Side-chain choices for a minibinder against a DUF433 protein

The surface covered by this 75-residue minibinder was mostly helical, with a loop alongside, and mixed aromatic, aliphatic and charged side chains. It belonged to a DUF433 domain-containing protein from a Poribacteria bacterium.

Target sequence: MDLRDYFDFIDDTSIRIKGHRVYIDEVLEEHLKGKAPEEILYCFKNLPLEKIYATLLYYEVNKVEIDAYLQRVRQYHEKSRQEWQTTQGPTLAIVEERNRLKKERERLIAEGKFDPILDRPAS

Starting binder: SIMTPGELQAYKRQYEDLQDKFMEALLKWLKEQDLTLDVFKKYIGHGRIRLPEEMQQMLAEIKRMHDEIQRQLNQ

A model of the two together, with the target as the first chain:
Amino acid sequence: MDLRDYFDFIDDTSIRIKGHRVYIDEVLEEHLKGKAPEEILYCFKNLPLEKIYATLLYYEVNKVEIDAYLQRVRQYHEKSRQEWQTTQGPTLAIVEERNRLKKERERLIAEGKFDPILDRPAS
Amino acid sequence: SIMTPGELQAYKRQYEDLQDKFMEALLKWLKEQDLTLDVFKKYIGHGRIRLPEEMQQMLAEIKRMHDEIQRQLNQ
């Protein structure tokens, strides 16, 4: 049996464990933190110990290639996080707050506690 | 260029309408994906969840309009 048969090689930042919504970088990062396979088992719902060991062994056999892969994944996640923090996240927060205020206004109107002509609470 | 007060008010209404359309689209899409908004916000920065292209364009336009309103207020 080839160890590669345990994985789906989707693209240069995505190697997934077959039959699961778990990527090998997630398992390997816990390993690199010093967790034993049994500790890693508790981190991932329904991921059998066999597949954890297959991932660790695949890493040890292909260390140079997988270290490069892990760096690409880290860079990709950091870039995505930075873009979210600087542009998309703040803009979504503005939209969410406006939506919250709109719903509160609607609630006050329905309760007779808002003056829609003066656009303010009727207290 | 500088907007008149009436032009700025109309622009603000267009901006608010776009925000409403985006939020409606987002909540509908999240329901289709079986995601809560909190889960979505947690994972979008990992690059493994992406908004549909149309919704990304809406969010970019909201940002442009927000920045323009701020620019007008600083005139």

All structures and effects on binding were computed, and none was measured. Each design was made by mutating the incumbent, the best binder so far, and was compared with it. Residues below are the binder's unless assigned to the target.

1. The double mutation p.Arg48Met/p.Leu59Asn changed loop residue Arg48, which lay against target Tyr23 and paired with target Asp25, and Leu59 of helix 3, which touched target Gln88 and Thr91. In summary, the prediction was a large setback. No reliable binding arrangement emerged. Losing the salt bridge was a plausible cause, but this design could not separate the mutations.

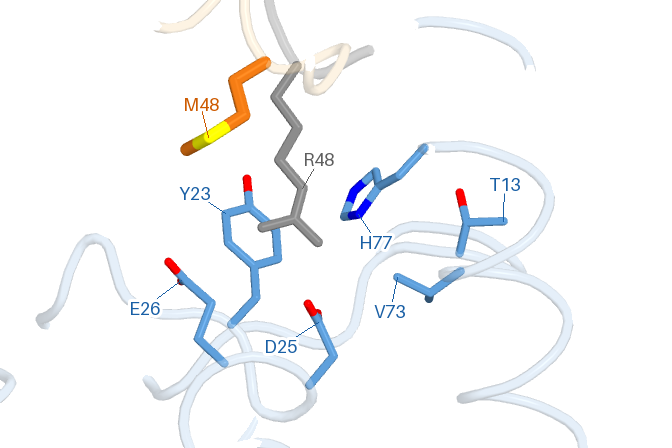
The p.Arg48Met site overlaid on the earlier pose, with the old side chain gray, the new one orange, and target residues including Tyr23 and Asp25 blue. Dashes in these pictures mark polar contacts in a single prediction; the description keeps to bonds found in a majority of the models.

2. With p.Leu59Lys, only the leucine resting on target Gln88 and Thr91 changed. In this variant, predicted recognition of the target was far poorer than in the incumbent. The binder could not be placed with confidence, perhaps because a long, charged side chain suited this packing site badly.

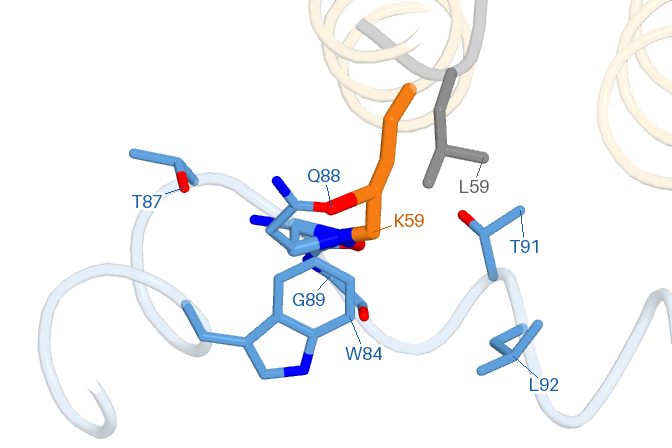
The p.Leu59Lys site with target Trp84, Gln88, Thr91 and Leu92.

3. The mutation p.Gly47Ser replaced a loop glycine whose backbone hydrogen-bonded to target Tyr76. Modelling suggested that it might render the binder more potent, and it was carried forward. Ser47 only grazed target His77, but Arg50 and Gln56 gained hydrogen bonds to target Ser80 and Gln88, and Phe40 met target Trp84. These shifts may have outweighed the losses, which included the salt bridge from Glu16 to target Arg98.

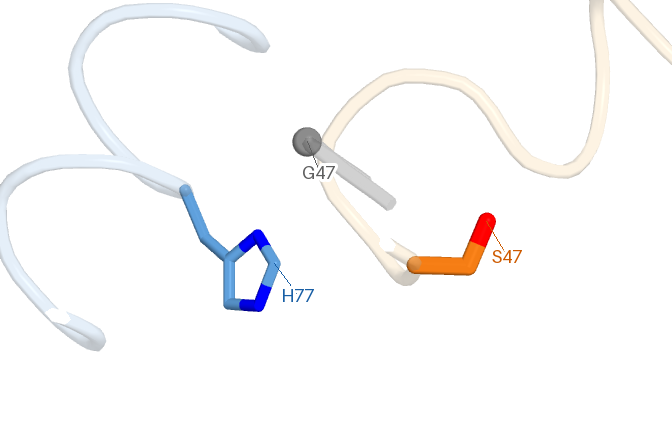
The p.Gly47Ser site with target His77, the old binder overlaid on the new pose.

4. In helix 2, p.Gly45Thr replaced a glycine lightly touching target His77, Ser80 and Arg81. The computed verdict was a large setback. No dependable complex was obtained. A branched side chain may have been hard to accommodate beside the loop as it stood in this incumbent.

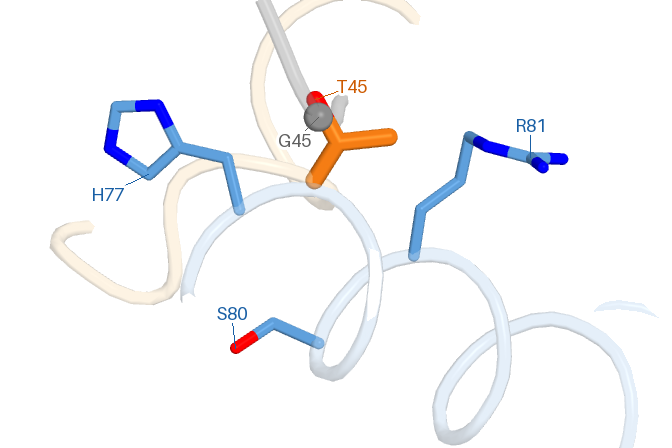
The p.Gly45Thr site with target His77, Ser80 and Arg81.

5. The mutation p.Arg48Val removed an arginine that now hydrogen-bonded to the target's Thr13 backbone and Tyr69, besides engaging its Tyr23 and Asp25. Modelled recognition was far poorer than in the incumbent, with no convincing placement. Valine, like methionine, lacks arginine's charged, hydrogen-bonding tip, which this site probably needed.

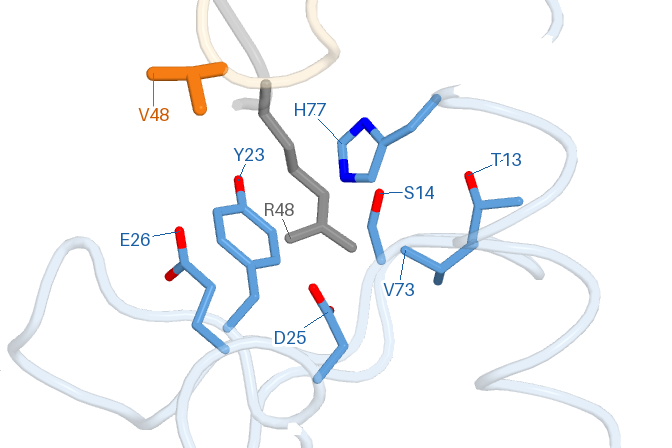
The p.Arg48Val variant overlaid on the earlier pose, with target Thr13, Tyr23 and Asp25.

6. In helix 3, p.Lys63Gly removed a side chain lying against target Thr87 and Thr91. It was predicted to leave the binder about equally potent, and the incumbent stayed. Gly63 hardly reached target Thr91, suggesting that the lysine's contacts had contributed little.

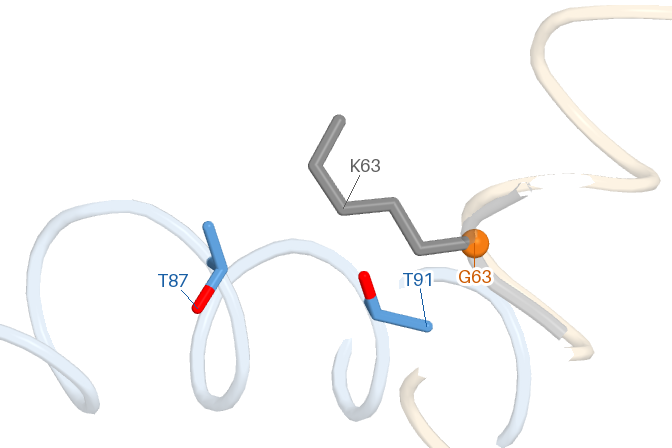
The p.Lys63Gly site with target Thr87 and Thr91.

7. The mutation p.Phe40Gln replaced a helix 2 ring that rested on target Trp84. The prediction amounted to a large setback, with no trustworthy binding geometry. A polar amide probably could not replace the ring's hydrophobic packing, whether against the target or within the binder.

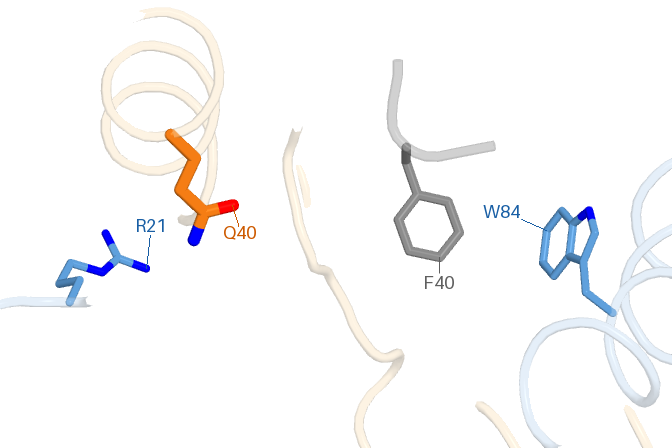
The p.Phe40Gln variant overlaid on the earlier pose, with target Arg21 and Trp84.

8. In helix 1, p.Glu16Gln neutralized a glutamate lying against target Arg98. Predicted recognition was poorer than in the incumbent. Gln16 kept that contact and added a backbone hydrogen bond, while Phe40 and Arg50 lost their contacts with target Trp84 and Ser80. A negative charge near the arginine seemed useful even without a direct salt bridge.

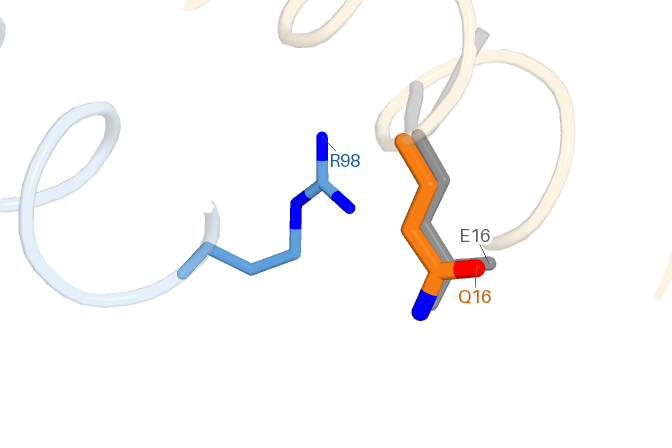
The p.Glu16Gln site with target Arg98, the old binder overlaid on the new pose.

9. The mutation p.Leu51Phe enlarged a loop residue that brushed target Gln88. It was expected to render the binder less potent than the incumbent. Phe51 reached target Trp84 and Leu92, but Phe40 left that tryptophan and Gln56 lost its hydrogen bond to target Gln88. The new ring may have displaced more useful interactions.

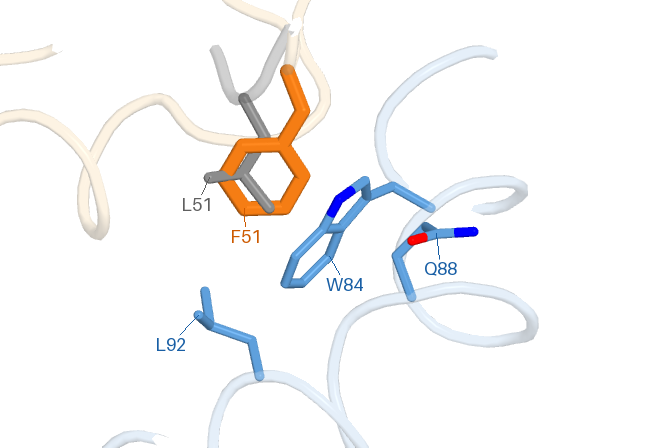
The p.Leu51Phe site with target Trp84, Gln88 and Leu92.

10. In helix 2, p.Leu37Lys changed a leucine in contact with target Glu96. In summary, a large setback was predicted. No reliable complex emerged despite the prospect of pairing opposite charges, so nonpolar bulk may have mattered more here.

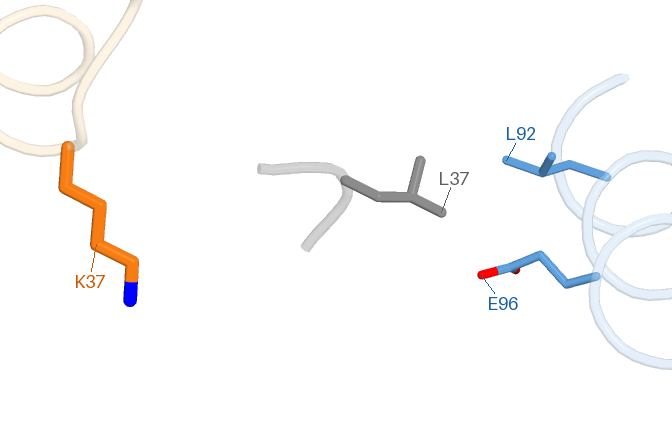
The p.Leu37Lys variant overlaid on the earlier pose, with target Leu92 and Glu96.

11. The mutation p.Gly45His replaced the glycine skimming target His77, Ser80 and Arg81. Computed recognition was poorer than in the incumbent. His45 settled against target Arg81 and Trp84, but Phe40 lost target Trp84 and Arg50 lost target Ser80. Accommodating the ring apparently cost more than it returned.

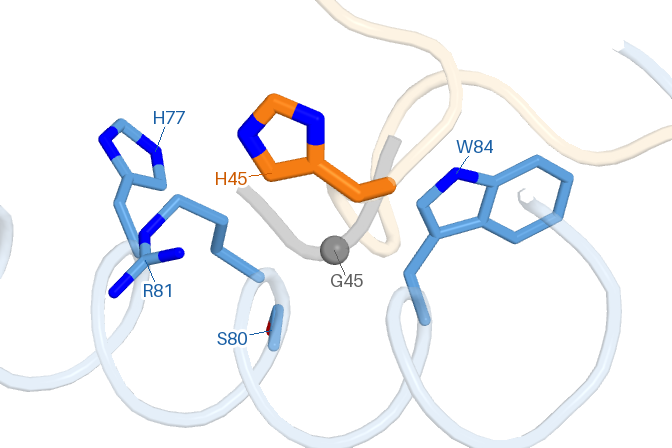
The p.Gly45His site with target Arg81 and Trp84, the old binder overlaid on the new pose.

12. The pair p.Glu16Asp/p.Ser47Gly shortened the acid beside target Arg98 and restored glycine where serine grazed target His77. Together they were predicted to render the binder more potent, and both were kept. Asp16 formed a salt bridge with target Arg98, the Gly47 backbone bonded to target Tyr76 and Ser80, and Gln33 and Leu35 reached target Arg21. This incumbent differed from the start only by Asp16, suggesting that the shorter acid fitted better, at least alongside Gly47.

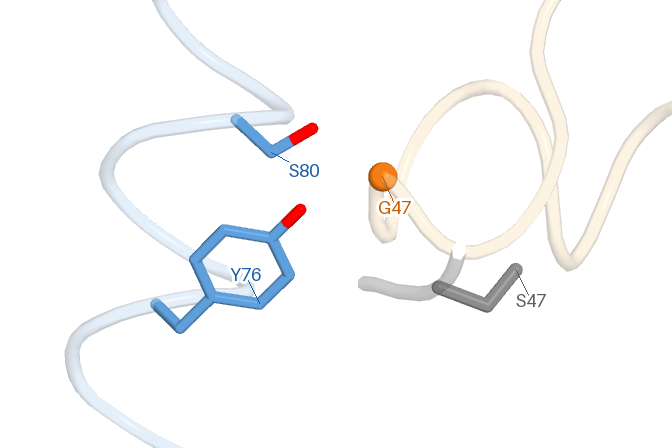
The p.Ser47Gly site with target Tyr76 and Ser80, the old binder overlaid on the new pose.

13. The mutation p.Lys63Gln replaced the lysine resting on target Thr91. The computed verdict was a roughly neutral change, and it was not kept. Gln63 preserved the contact and added a hydrogen bond, which perhaps offered little over bonding to water.

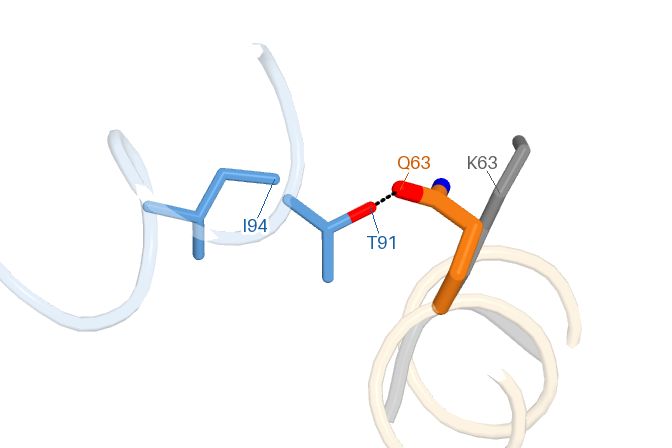
The p.Lys63Gln site with target Thr91 and Ile94.

14. With p.Leu37Arg, arginine replaced a leucine now only just reaching target Glu96. Predicted recognition was far poorer than in the incumbent, and the binder's placement was uncertain. As with lysine, positive charge seemed unwelcome here, possibly because Lys41 lay a helical turn away.

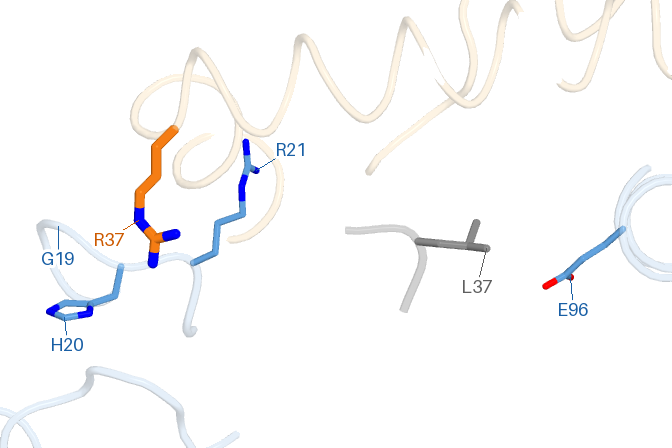
The p.Leu37Arg variant overlaid on the earlier pose, with target His20, Arg21 and Glu96.

15. The pair p.Gln19Phe/p.Lys63Ile changed a helix 1 glutamine touching target Val95 and Arg98, and the lysine on target Thr91. Modelling suggested a far less potent binder. Both new residues kept those partners, but Asp20 lost its salt bridge to target Arg98. The earlier tolerance at position 63 made Phe19 the likelier cause, although neither mutation was tested alone.

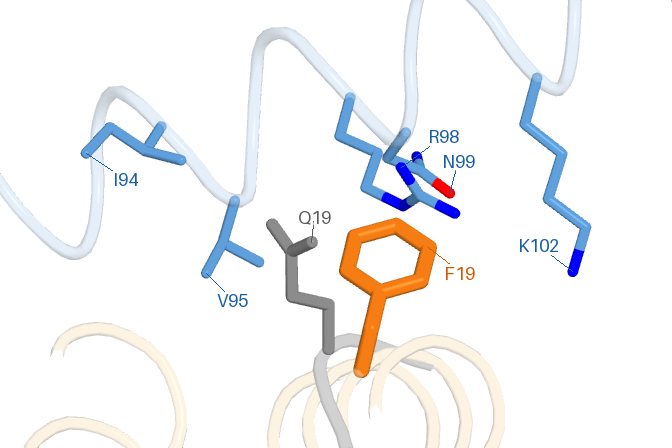
The p.Gln19Phe site with target Val95, Arg98 and Lys102.

16. The mutation p.Leu59Asn, now alone, replaced the leucine against target Gln88 and Thr91. The prediction amounted to a roughly neutral change, and leucine stayed. Asn59 retained both contacts and hydrogen-bonded to the backbone of target Gln88, perhaps offsetting lost hydrophobicity. This pointed to p.Arg48Met as the problem in design 1, though the backgrounds differed.

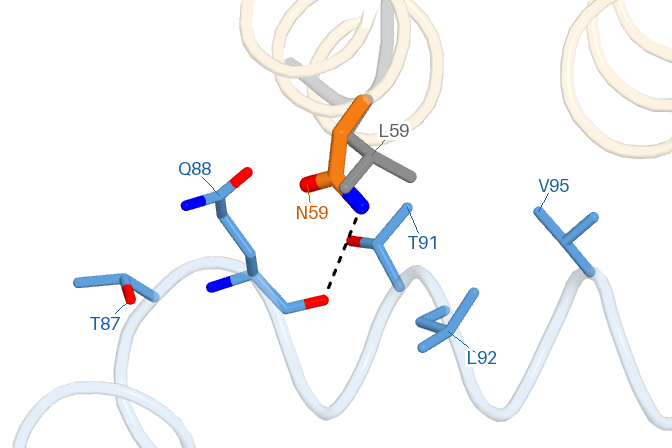
The p.Leu59Asn site with target Gln88, Thr91 and Leu92.

17. The mutation p.Gly45Thr recurred, with the glycine backbone now hydrogen-bonded to target Ser80 and Arg81. Predicted recognition was improved over the incumbent, and threonine was carried forward. Thr45 kept those bonds and added contact with target Trp84. Unlike design 4, this binder had Asp16 and Gly47, which may have positioned the backbone to leave room for threonine.

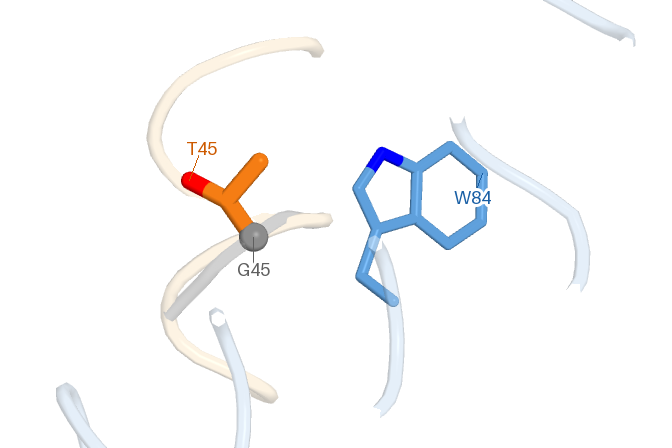
The p.Gly45Thr site with target Trp84.

18. The mutation p.Leu37Tyr replaced the leucine at the edge of target Glu96. It was predicted to render the binder more potent, and it was kept. Tyr37 lay against that glutamate and hydrogen-bonded to it, while Lys41 gained contact with target Leu92. Tyrosine probably succeeded by supplying nonpolar bulk and a hydrogen-bond donor without positive charge.

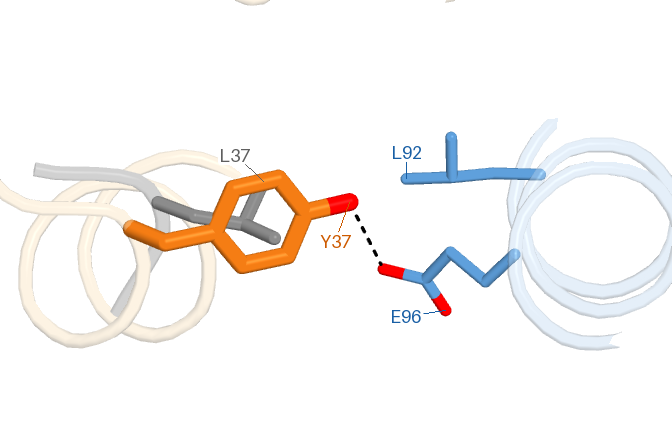
The p.Leu37Tyr site with target Leu92 and Glu96.

Design 18 was the best overall. It carried p.Glu16Asp/p.Leu37Tyr/p.Gly45Thr relative to the start and was predicted to bind far better, with a confidently modelled interface.

Final binder: SIMTPGELQAYKRQYDDLQDKFMEALLKWLKEQDLTYDVFKKYITHGRIRLPEEMQQMLAEIKRMHDEIQRQLNQ

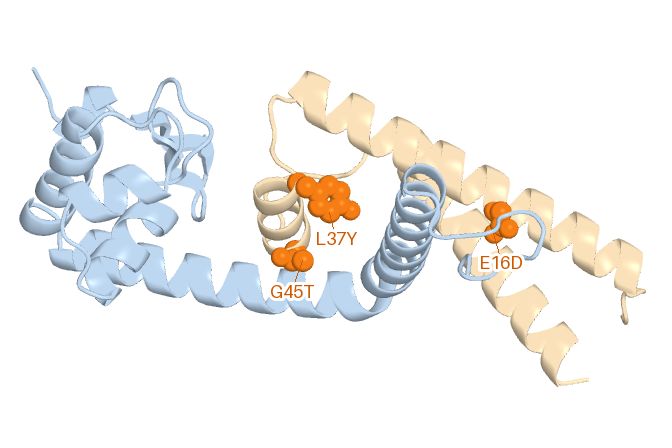
The final complex, with the target pale blue, the binder pale orange, and side chains differing from the start shown as orange spheres.

Along the target helix running through Thr91 to Lys102, the predictions favored binder acids at positions 16 and 20 facing target Arg98, preferably aspartate at 16, and tyrosine at 37 facing target Glu96. Phe22, Met23, Phe40 and Ile62 provided hydrophobic cover for target Leu92 and Val95, although only Phe40 was tested. Position 59 accepted leucine or asparagine, and position 63 seemed to ask little.

Across the rest of the site, the predictions favored Arg48 against target Tyr23 and Asp25, and backbone hydrogen bonds from binder positions 45 to 47. Thr45 beside target Trp84 helped with Asp16 and Gly47 but hurt with Glu16 and Ser47. The models argued against positive charge at 37 or 59, a neutral amide at 16 or 40, valine at 48, and added rings at 45, 51 and possibly 19, at least in the backgrounds tested.